User: The target is the nitroimidazole reductase NimA from Actinomycetes.

Target sequence: MLEPIELSREESESLLRLGVVGRVAVTTPDGPYIVPVNYSVVDDAVVLRTTPYSVLGRHGRDAVVAFEVDQLDQDQHHGWSVLARGRAEAVTDPEELERIESSCPPQPWASGNRPLFLRIAWTEVTGRKLGRGWDPKAEMPYQRRLDT

Starting minibinder: MTIEELKQEFIEIFEDISAGNSAGAARKAARVARFLEAYVESASKEELERGLDRVLHALEEAYAPFMYDEDAAEFVDSAEESIHNLFQEALEQ

The two are predicted to dock like this:
């Protein structure tokens, strides 16, 4: 029986830091939209890159958004998901931009065509896992690589 | 072509890009551009605002499976800018 198990806030935040691709839900005049993004976590916030012209660039500034990331391992019948909610803001402070770019920028393999950094400082985070007797942090099939 | 058909057109563009079919991608992109140019000429202000977000979302949703592909990333970023500018020029009237 695969009933969801609620993760602690600490466990949920740890999983957020390990993900690479997630989804942002943003409210627009045409209703809500879900936008897939590459992301990283810097200073207890989700950071992503986009253009000023995208749905997220147009509506994800000075707005409350939801962010979701998950991973499913079909062979192990394991899975987890984390949902975060908070205010998204453009990053305009040059010192903050430099810190993001020098530490863990959200740029897996697509290069610098997206000059707008958005930052989601979450105030709400919840997580769930499927399957008993395993630790998603210890047993994830892949994790964000640390170069140093 | 309708707004609702755009997502499928974008998917086919990204498939052409991923397969190295530059000519196919360019033909489909030109077809989409002509449709959007005609659309903005006849749309109301409210239709332009909602339509912009709808078109951008269709593009971004079609792009999602190709997020690992550098040429696809370049196309989506350029297309977002072009589409945005087209709609904004119409809105500024």
């Amino acid at each position: 029986m695969l009933e969801p198990i609620e993760l602690s806030r600490e466990e949920s935040e740890s999983l957020l830091r390990l993900g690479v691709v997630g989804r942002v839900a943003v409210t627009t005049p045409d209703g809500p939209y879900i936008v897939p993004v590459n992301y990283s976590v810097v200073d207890d916030a989700v950071v992503l890159r986009t253009t000023p012209y995208s749905v997220l660039g147009r509506h994800g500034r000075d707005a409350v958004v939801a962010f979701e990331v998950d991973q499913l391992d079909q062979d192990q019948h394991h899975g987890w998901s984390v949902l975060a909610r908070g205010r998204a803001e453009a990053v305009t402070d040059p010192e903050e931009l430099e810190r993001i770019e020098s530490s863990c920028p959200p740029q897996p393999w697509a290069s610098g065509n997206r000059p707008l950094f958005l930052r989601i400082a979450w105030t709400e985070v919840t997580g769930r896992k499927l399957g008993r007797g395993w630790d998603p942090k210890a047993e994830m099939p892949y994790q964000r690589r640390l170069d140093t | 072509m309708t707004i609702e058909e755009l997502k499928q057109e974008f998917i086919e563009i990204f498939e052409d890009i991923s397969a190295g079919n530059s000519a196919g991608a360019a033909r489909k992109a030109a077809r989409v551009a002509r449709f959007l140019e005609a659309y903005v000429e006849s749309a109301s202000k409210e239709e332009l605002e909602r339509g912009l977000d709808r078109v951008l979302h269709a593009l971004e949703e079609a792009y999602a499976p190709f997020m690992y592909d550098e040429d696809a990333a370049e196309f989506v970023d350029s297309a977002e800018e072009s589409i945005h500018n087209l709609f904004q020029e119409a809105l500024e009237q």

All structures and binding outcomes here are computed predictions, not measurements.

The first mutant is M67Q+Y68G. In a binder loop, M67 rests against target P36 and V37, and Y68 against target W109. Is binding preserved?

Reply: No, predicted binding is greatly reduced, and the binder has no reliable placement. Making the methionine polar while removing the neighbouring ring probably costs hydrophobic contact, though either mutation could be responsible. The starting design remains the incumbent.

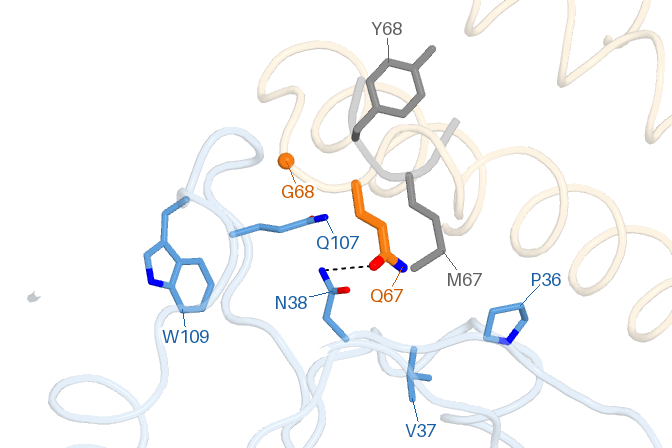
M67Q+Y68G near target P36, V37 and W109, with old side chains gray, new ones orange and target residues blue. These views use one predicted model apiece and draw its polar contacts as dashes; the discussion ignores those that don't recur across predictions.

User: Next is R54F+E60K, in helix 3. Binder R54 forms a salt bridge with target D30, while E60 lies against target S54 and V55 and hydrogen-bonds to the V55 backbone. Predict the effect on complex formation.

Reply: Complex formation is predicted to be strongly disfavoured, with no dependable bound arrangement. Phenylalanine cannot form a salt bridge, and lysine's charged tip cannot accept a hydrogen bond, so two polar links may be lost together.

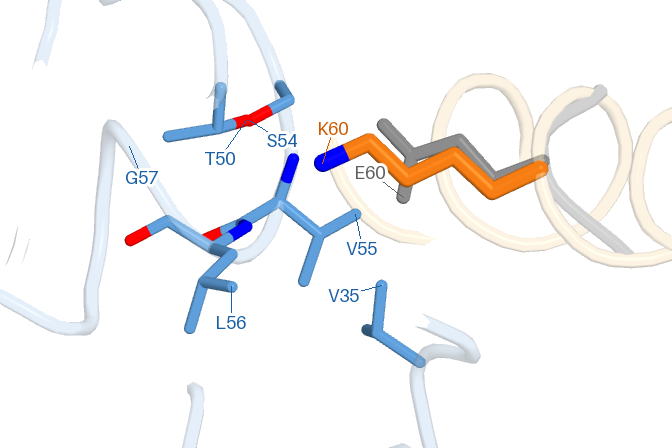
E60K overlaid on the incumbent's pose, near target V35, S54 and V55.

User: In helix 3, binder L56 only grazes target Y53, S54, V55 and R58, and A64 sits against target P36. Classify L56M+A64P as affinity-enhancing, affinity-reducing or neutral.

Reply: Strongly affinity-reducing in the prediction, which leaves the binder's position uncertain. Proline probably distorts a helix that carries many interface residues, although its effect cannot be separated from that of L56M.

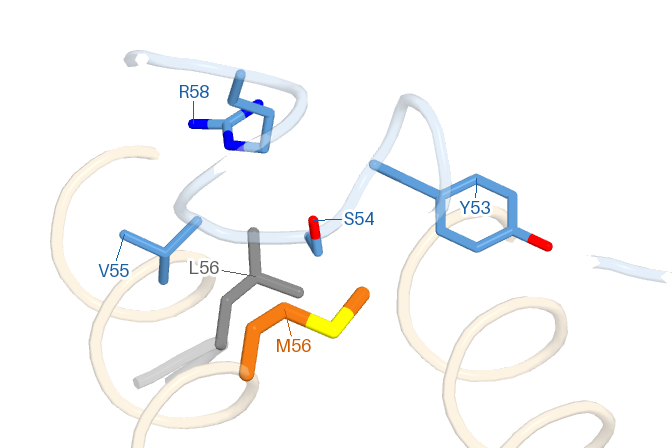
L56M beside target Y53, S54, V55 and R58.

User: L56F+Y68E changes that same lightly engaged leucine, plus the binder tyrosine lying against target W109. Is binding preserved?

Reply: No, predicted binding falls sharply, and no clear pose emerges. Phenylalanine may be too bulky for binder position 56, and glutamate gives up a ring in the loop, but this pair does not show which matters.

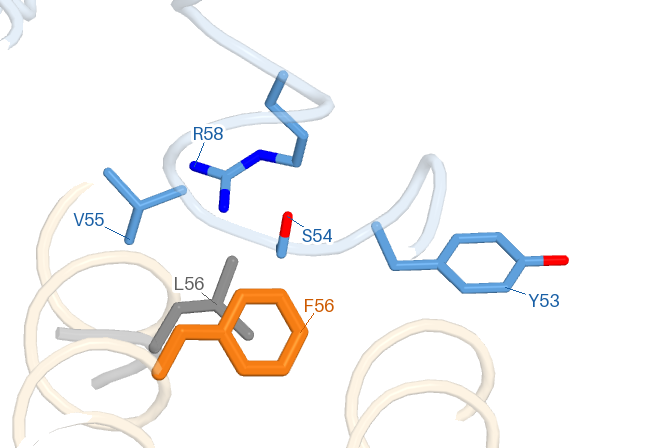
L56F beside target Y53, S54, V55 and R58.

User: Binder H57, in helix 3, touches target Y33 and hydrogen-bonds to the target's I34 backbone, while Y68 meets target W109. Predict the outcome of H57W+Y68W.

Reply: Complex formation is predicted to be disfavoured. Binder W57 keeps both of histidine's interactions, but W68 only brushes target W109 and A110. Looser packing at the loop is a plausible cause, since a larger ring helps only if it fits.

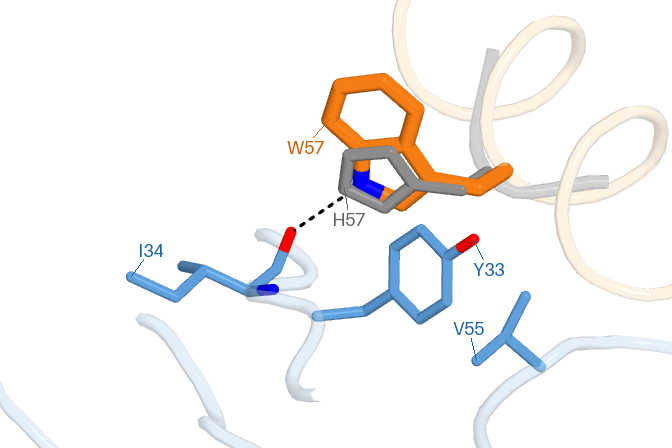
H57W with target Y33, I34 and V55.

User: In helix 3, binder L52 leans on target R58, and Y63 hydrogen-bonds to target R114. How would you classify L52M+Y63R?

Reply: Affinity-enhancing, as modelled, so this mutant becomes the incumbent. Binder M52 stays against target R58, and R63 now hydrogen-bonds to target N38. Arginine is a long, flexible donor that suits an asparagine partner, which may explain the gain, though M52 could contribute. The improvement comes even though binder D77 loses its packing and salt bridge with target R114.

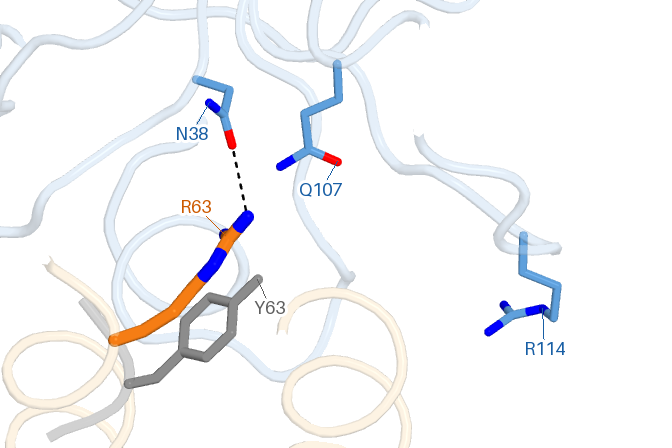
Y63R with target N38, Q107 and R114.

User: E60K+E74Q replaces the binder glutamate at target S54 and V55, plus a helix 4 residue with no steady target contact. Is binding preserved?

Reply: No, it is predicted to be much weaker. Binder Q74 reaches target A110, while K60 shifts to target V35 and loses the hydrogen bond to the V55 backbone. Target V55 lies at the start of a helix, where exposed backbone NH groups would plausibly favour a carboxylate over a positive charge.

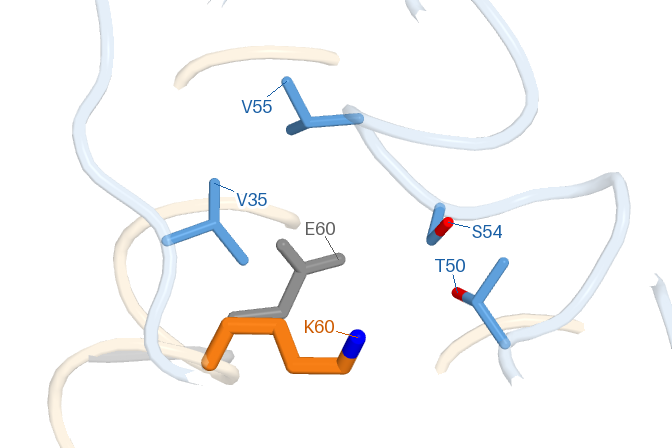
E60K with target V35, T50, S54 and V55.

User: Binder S44 is in a loop without steady target contact, and H84, in helix 4, rests on target Y53. Predict how S44T+H84F affects complex formation.

Reply: It is predicted to be favoured, and both mutations join the incumbent. Binder F84 contacts both Y53 and R58 of the target, while T44 still has no steady partner. Elsewhere, binder Y68 gains target Y142, D77 forms a salt bridge with target R49, and R50 loses its packing against target D30. A nonpolar ring covering the tyrosine and arginine is the likelier cause, but it is not tested alone.

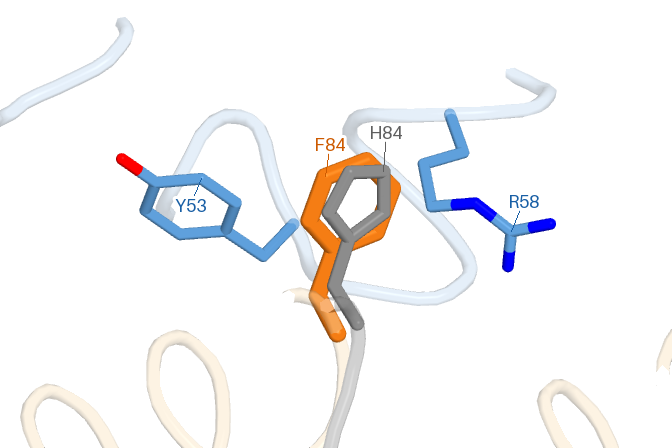
H84F with target Y53 and R58.

User: Binder Y68 now lies against target V20, V21 and Y142, whereas F75, in helix 4, makes no lasting target contact. Is binding preserved in Y68E+F75Y?

Reply: Preserved and improved, by prediction, making this the incumbent. Binder E68 keeps only target Y142, Y75 remains unengaged, and E60 regains packing against target S54. These contacts do not clearly explain the gain. Y68E also appears in the poor L56F mutant, so its companion mutation or the surrounding design seems to matter.

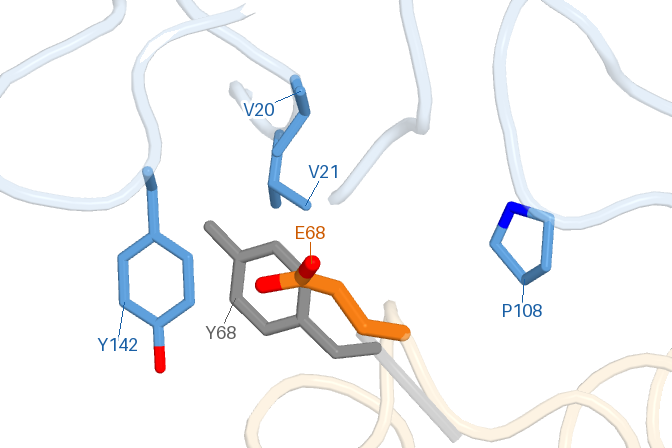
Y68E with target V20, V21, P108 and Y142.

User: Binder M67 nestles against target V21, P36 and V37, with its backbone hydrogen-bonded to target N38. E81, in helix 4, touches target Y53. Classify M67Q+E81F.

Reply: It is predicted to be strongly affinity-reducing, with no trustworthy pose. Both mutants containing M67Q behave this way, suggesting that this nonpolar patch suits methionine better than an amide. Each carries a second mutation, however, and E81F may do harm too.

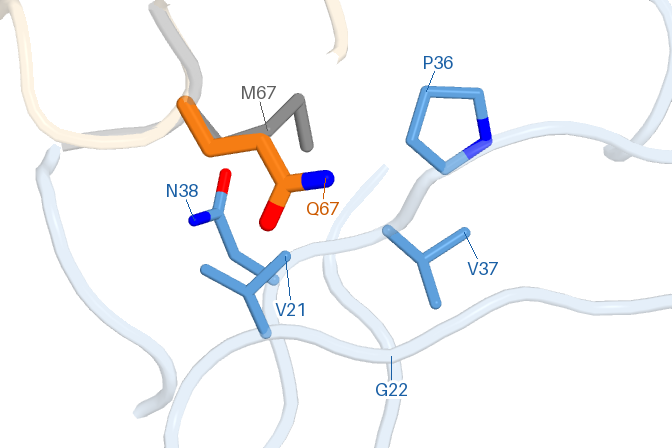
M67Q overlaid on the incumbent's pose, near target V21, P36, V37 and N38.

User: Binder E60 holds target S54 and V55, and E68 touches target Y142. Does E60Q+E68K preserve binding?

Reply: No, predicted binding is reduced. Binder Q60 moves to target V35, giving up the backbone hydrogen bond, and K68 only skims target V20, P108 and Y142. Glutamine is nearly the shape of glutamate, so its shift suggests that charge helps hold position 60 in place. The charge reversal at 68 may add to the loss.

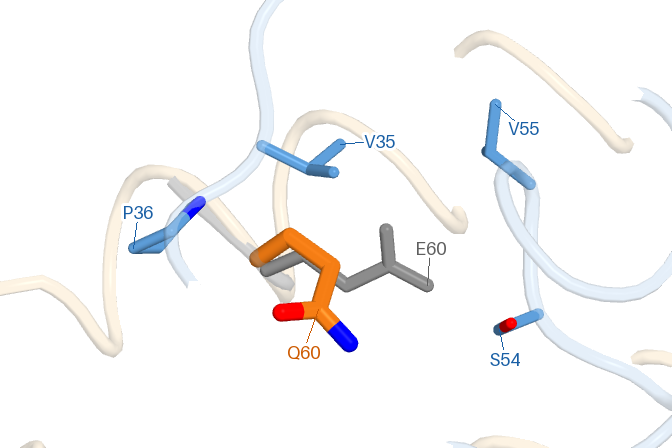
E60Q with target V35, P36, S54 and V55.

User: D53Q+E60Q changes E60 again, along with binder D53 in helix 3, which forms a salt bridge with target R58 and both touches and hydrogen-bonds to target H59. What is predicted for the complex?

Reply: Its formation is predicted to be strongly disfavoured. Binder Q53 keeps just the hydrogen bond to target H59, and Q60 again moves to target V35. Binder M52 also loses target R58, and H57 loses its bond to the target's I34 backbone. The two acids appear to help seat helix 3 as a whole.

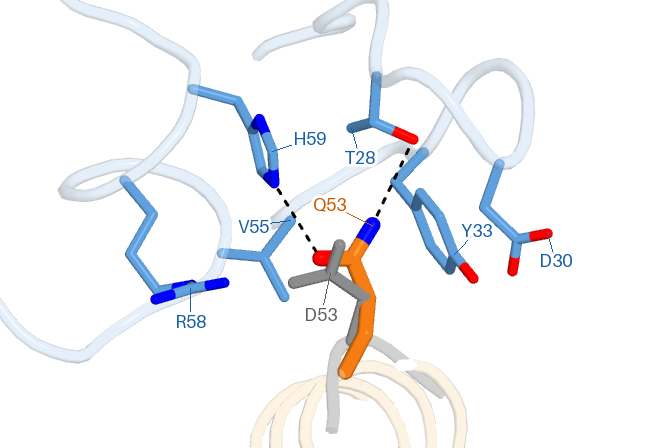
D53Q with target D30, Y33, R58 and H59.

User: Binder R54 now only grazes target D30 and Y33, and E81 lies against target Y53. Classify R54I+E81M.

Reply: Affinity-reducing, as modelled. Binder I54 has only faint contact with target Y33, M81 still meets target Y53, and D53 loses its packing against target H59. These modest changes leave the cause unclear, though losing a positive charge near target D30 could contribute.

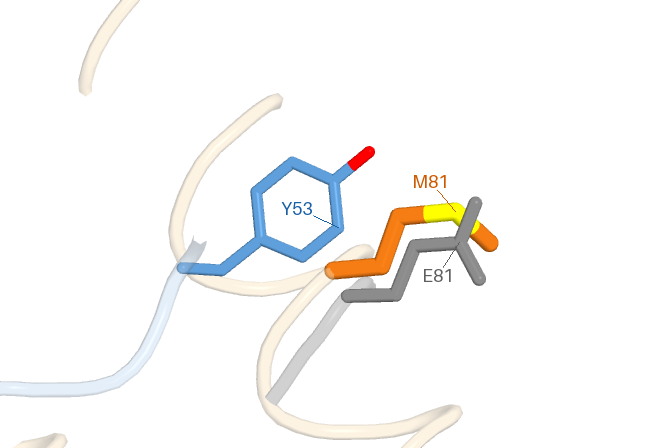
E81M beside target Y53.

User: Binder R63 hydrogen-bonds to target N38, and E68 contacts target Y142. Is binding preserved in R63Y+E68W?

Reply: No, it is expected to drop greatly. Binder Y63 hardly reaches target R114, and W68 settles on target V20. Binder M67 trades its backbone hydrogen bond to target N38 for packing, while E60 and D77 lose packing against target V55 and T51, respectively. New contacts from binder R50 to target D30 and from E80 to target R114 do not compensate. Losing both hydrogen bonds to N38 is a plausible cause, as is tryptophan's bulk.

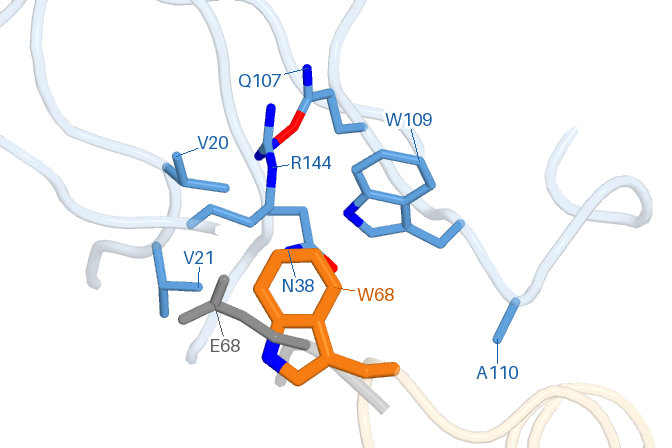
E68W with target V20, V21, N38 and W109.

User: Binder D69, in the loop, brushes target P108. D77, in helix 4, forms a salt bridge with target R49 and touches target T51. Predict the outcome of D69N+D77A.

Reply: It is predicted to leave complex formation about the same, so the incumbent stays. Binder N69 still brushes target P108, A77 meets target N113, and E74 gains a hydrogen bond to the target's S111 backbone. Either the salt bridge contributes little, as is common for exposed ones, or the new contacts offset its loss.

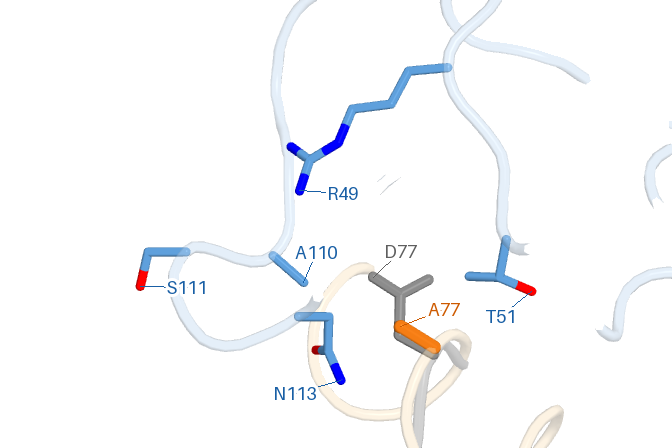
D77A with target R49, T51, S111 and N113.

User: Binder E81 and F84 both rest on target Y53, and F84 also contacts target R58. Classify E81I+F84V.

Reply: Strongly affinity-reducing in the prediction, with no reliable docking. Valine probably cannot span the surface that phenylalanine covers, and two beta-branched residues may also destabilise helix 4.

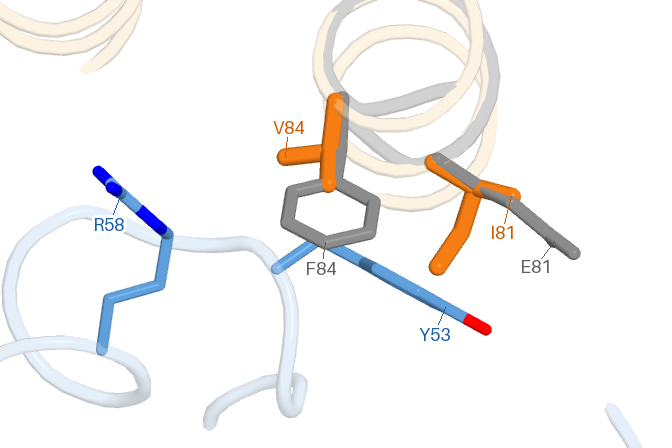
E81I+F84V overlaid on the incumbent's pose, near target Y53 and R58.

User: Which design is best overall, and what does this target want from a binder?

Reply: The best carries S44T+L52M+Y63R+Y68E+F75Y+H84F. It is predicted to bind far better than the start, with a confidently modelled interface.

Final sequence: MTIEELKQEFIEIFEDISAGNSAGAARKAARVARFLEAYVESATKEELERGMDRVLHALEEARAPFMEDEDAAEYVDSAEESIFNLFQEALEQ

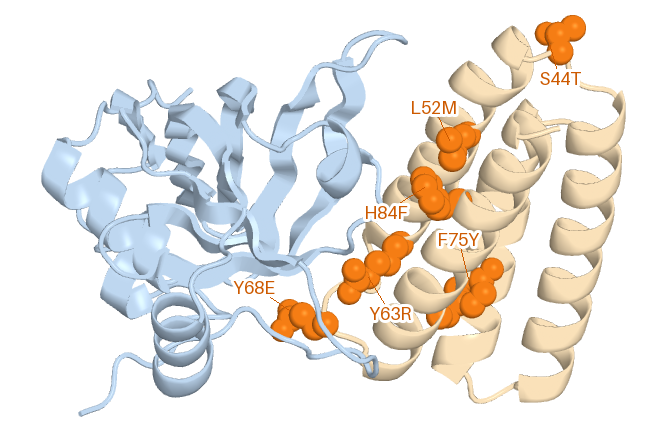
The final complex, with the target pale blue, the binder pale orange and side chains that differ from the start as orange spheres.

Because the mutations come in pairs, individual preferences are inferences. On binder helix 3, the predictions favour two acids: D53 for target R58 and H59, and E60 for the target's V55 backbone. They also favour a long hydrogen-bond donor, R63, for target N38. Around these, binder M52 meets target R58, H57 engages target Y33 and I34, and the small A64 fits against target P36.

The favoured nonpolar contacts are binder M67 on target V21, P36 and V37, and an aromatic F84 across target Y53 and R58. The best design has glutamate at binder positions 68 and 81, whereas the D77 salt bridge appears replaceable.

The predictions argue against neutralising or reversing binder E60, or making M67 polar. Mutants with larger residues at binder position 56, proline at 64, tryptophan or lysine at 68, hydrophobic replacements at 54 or 81, or valine at 84 also fare worse.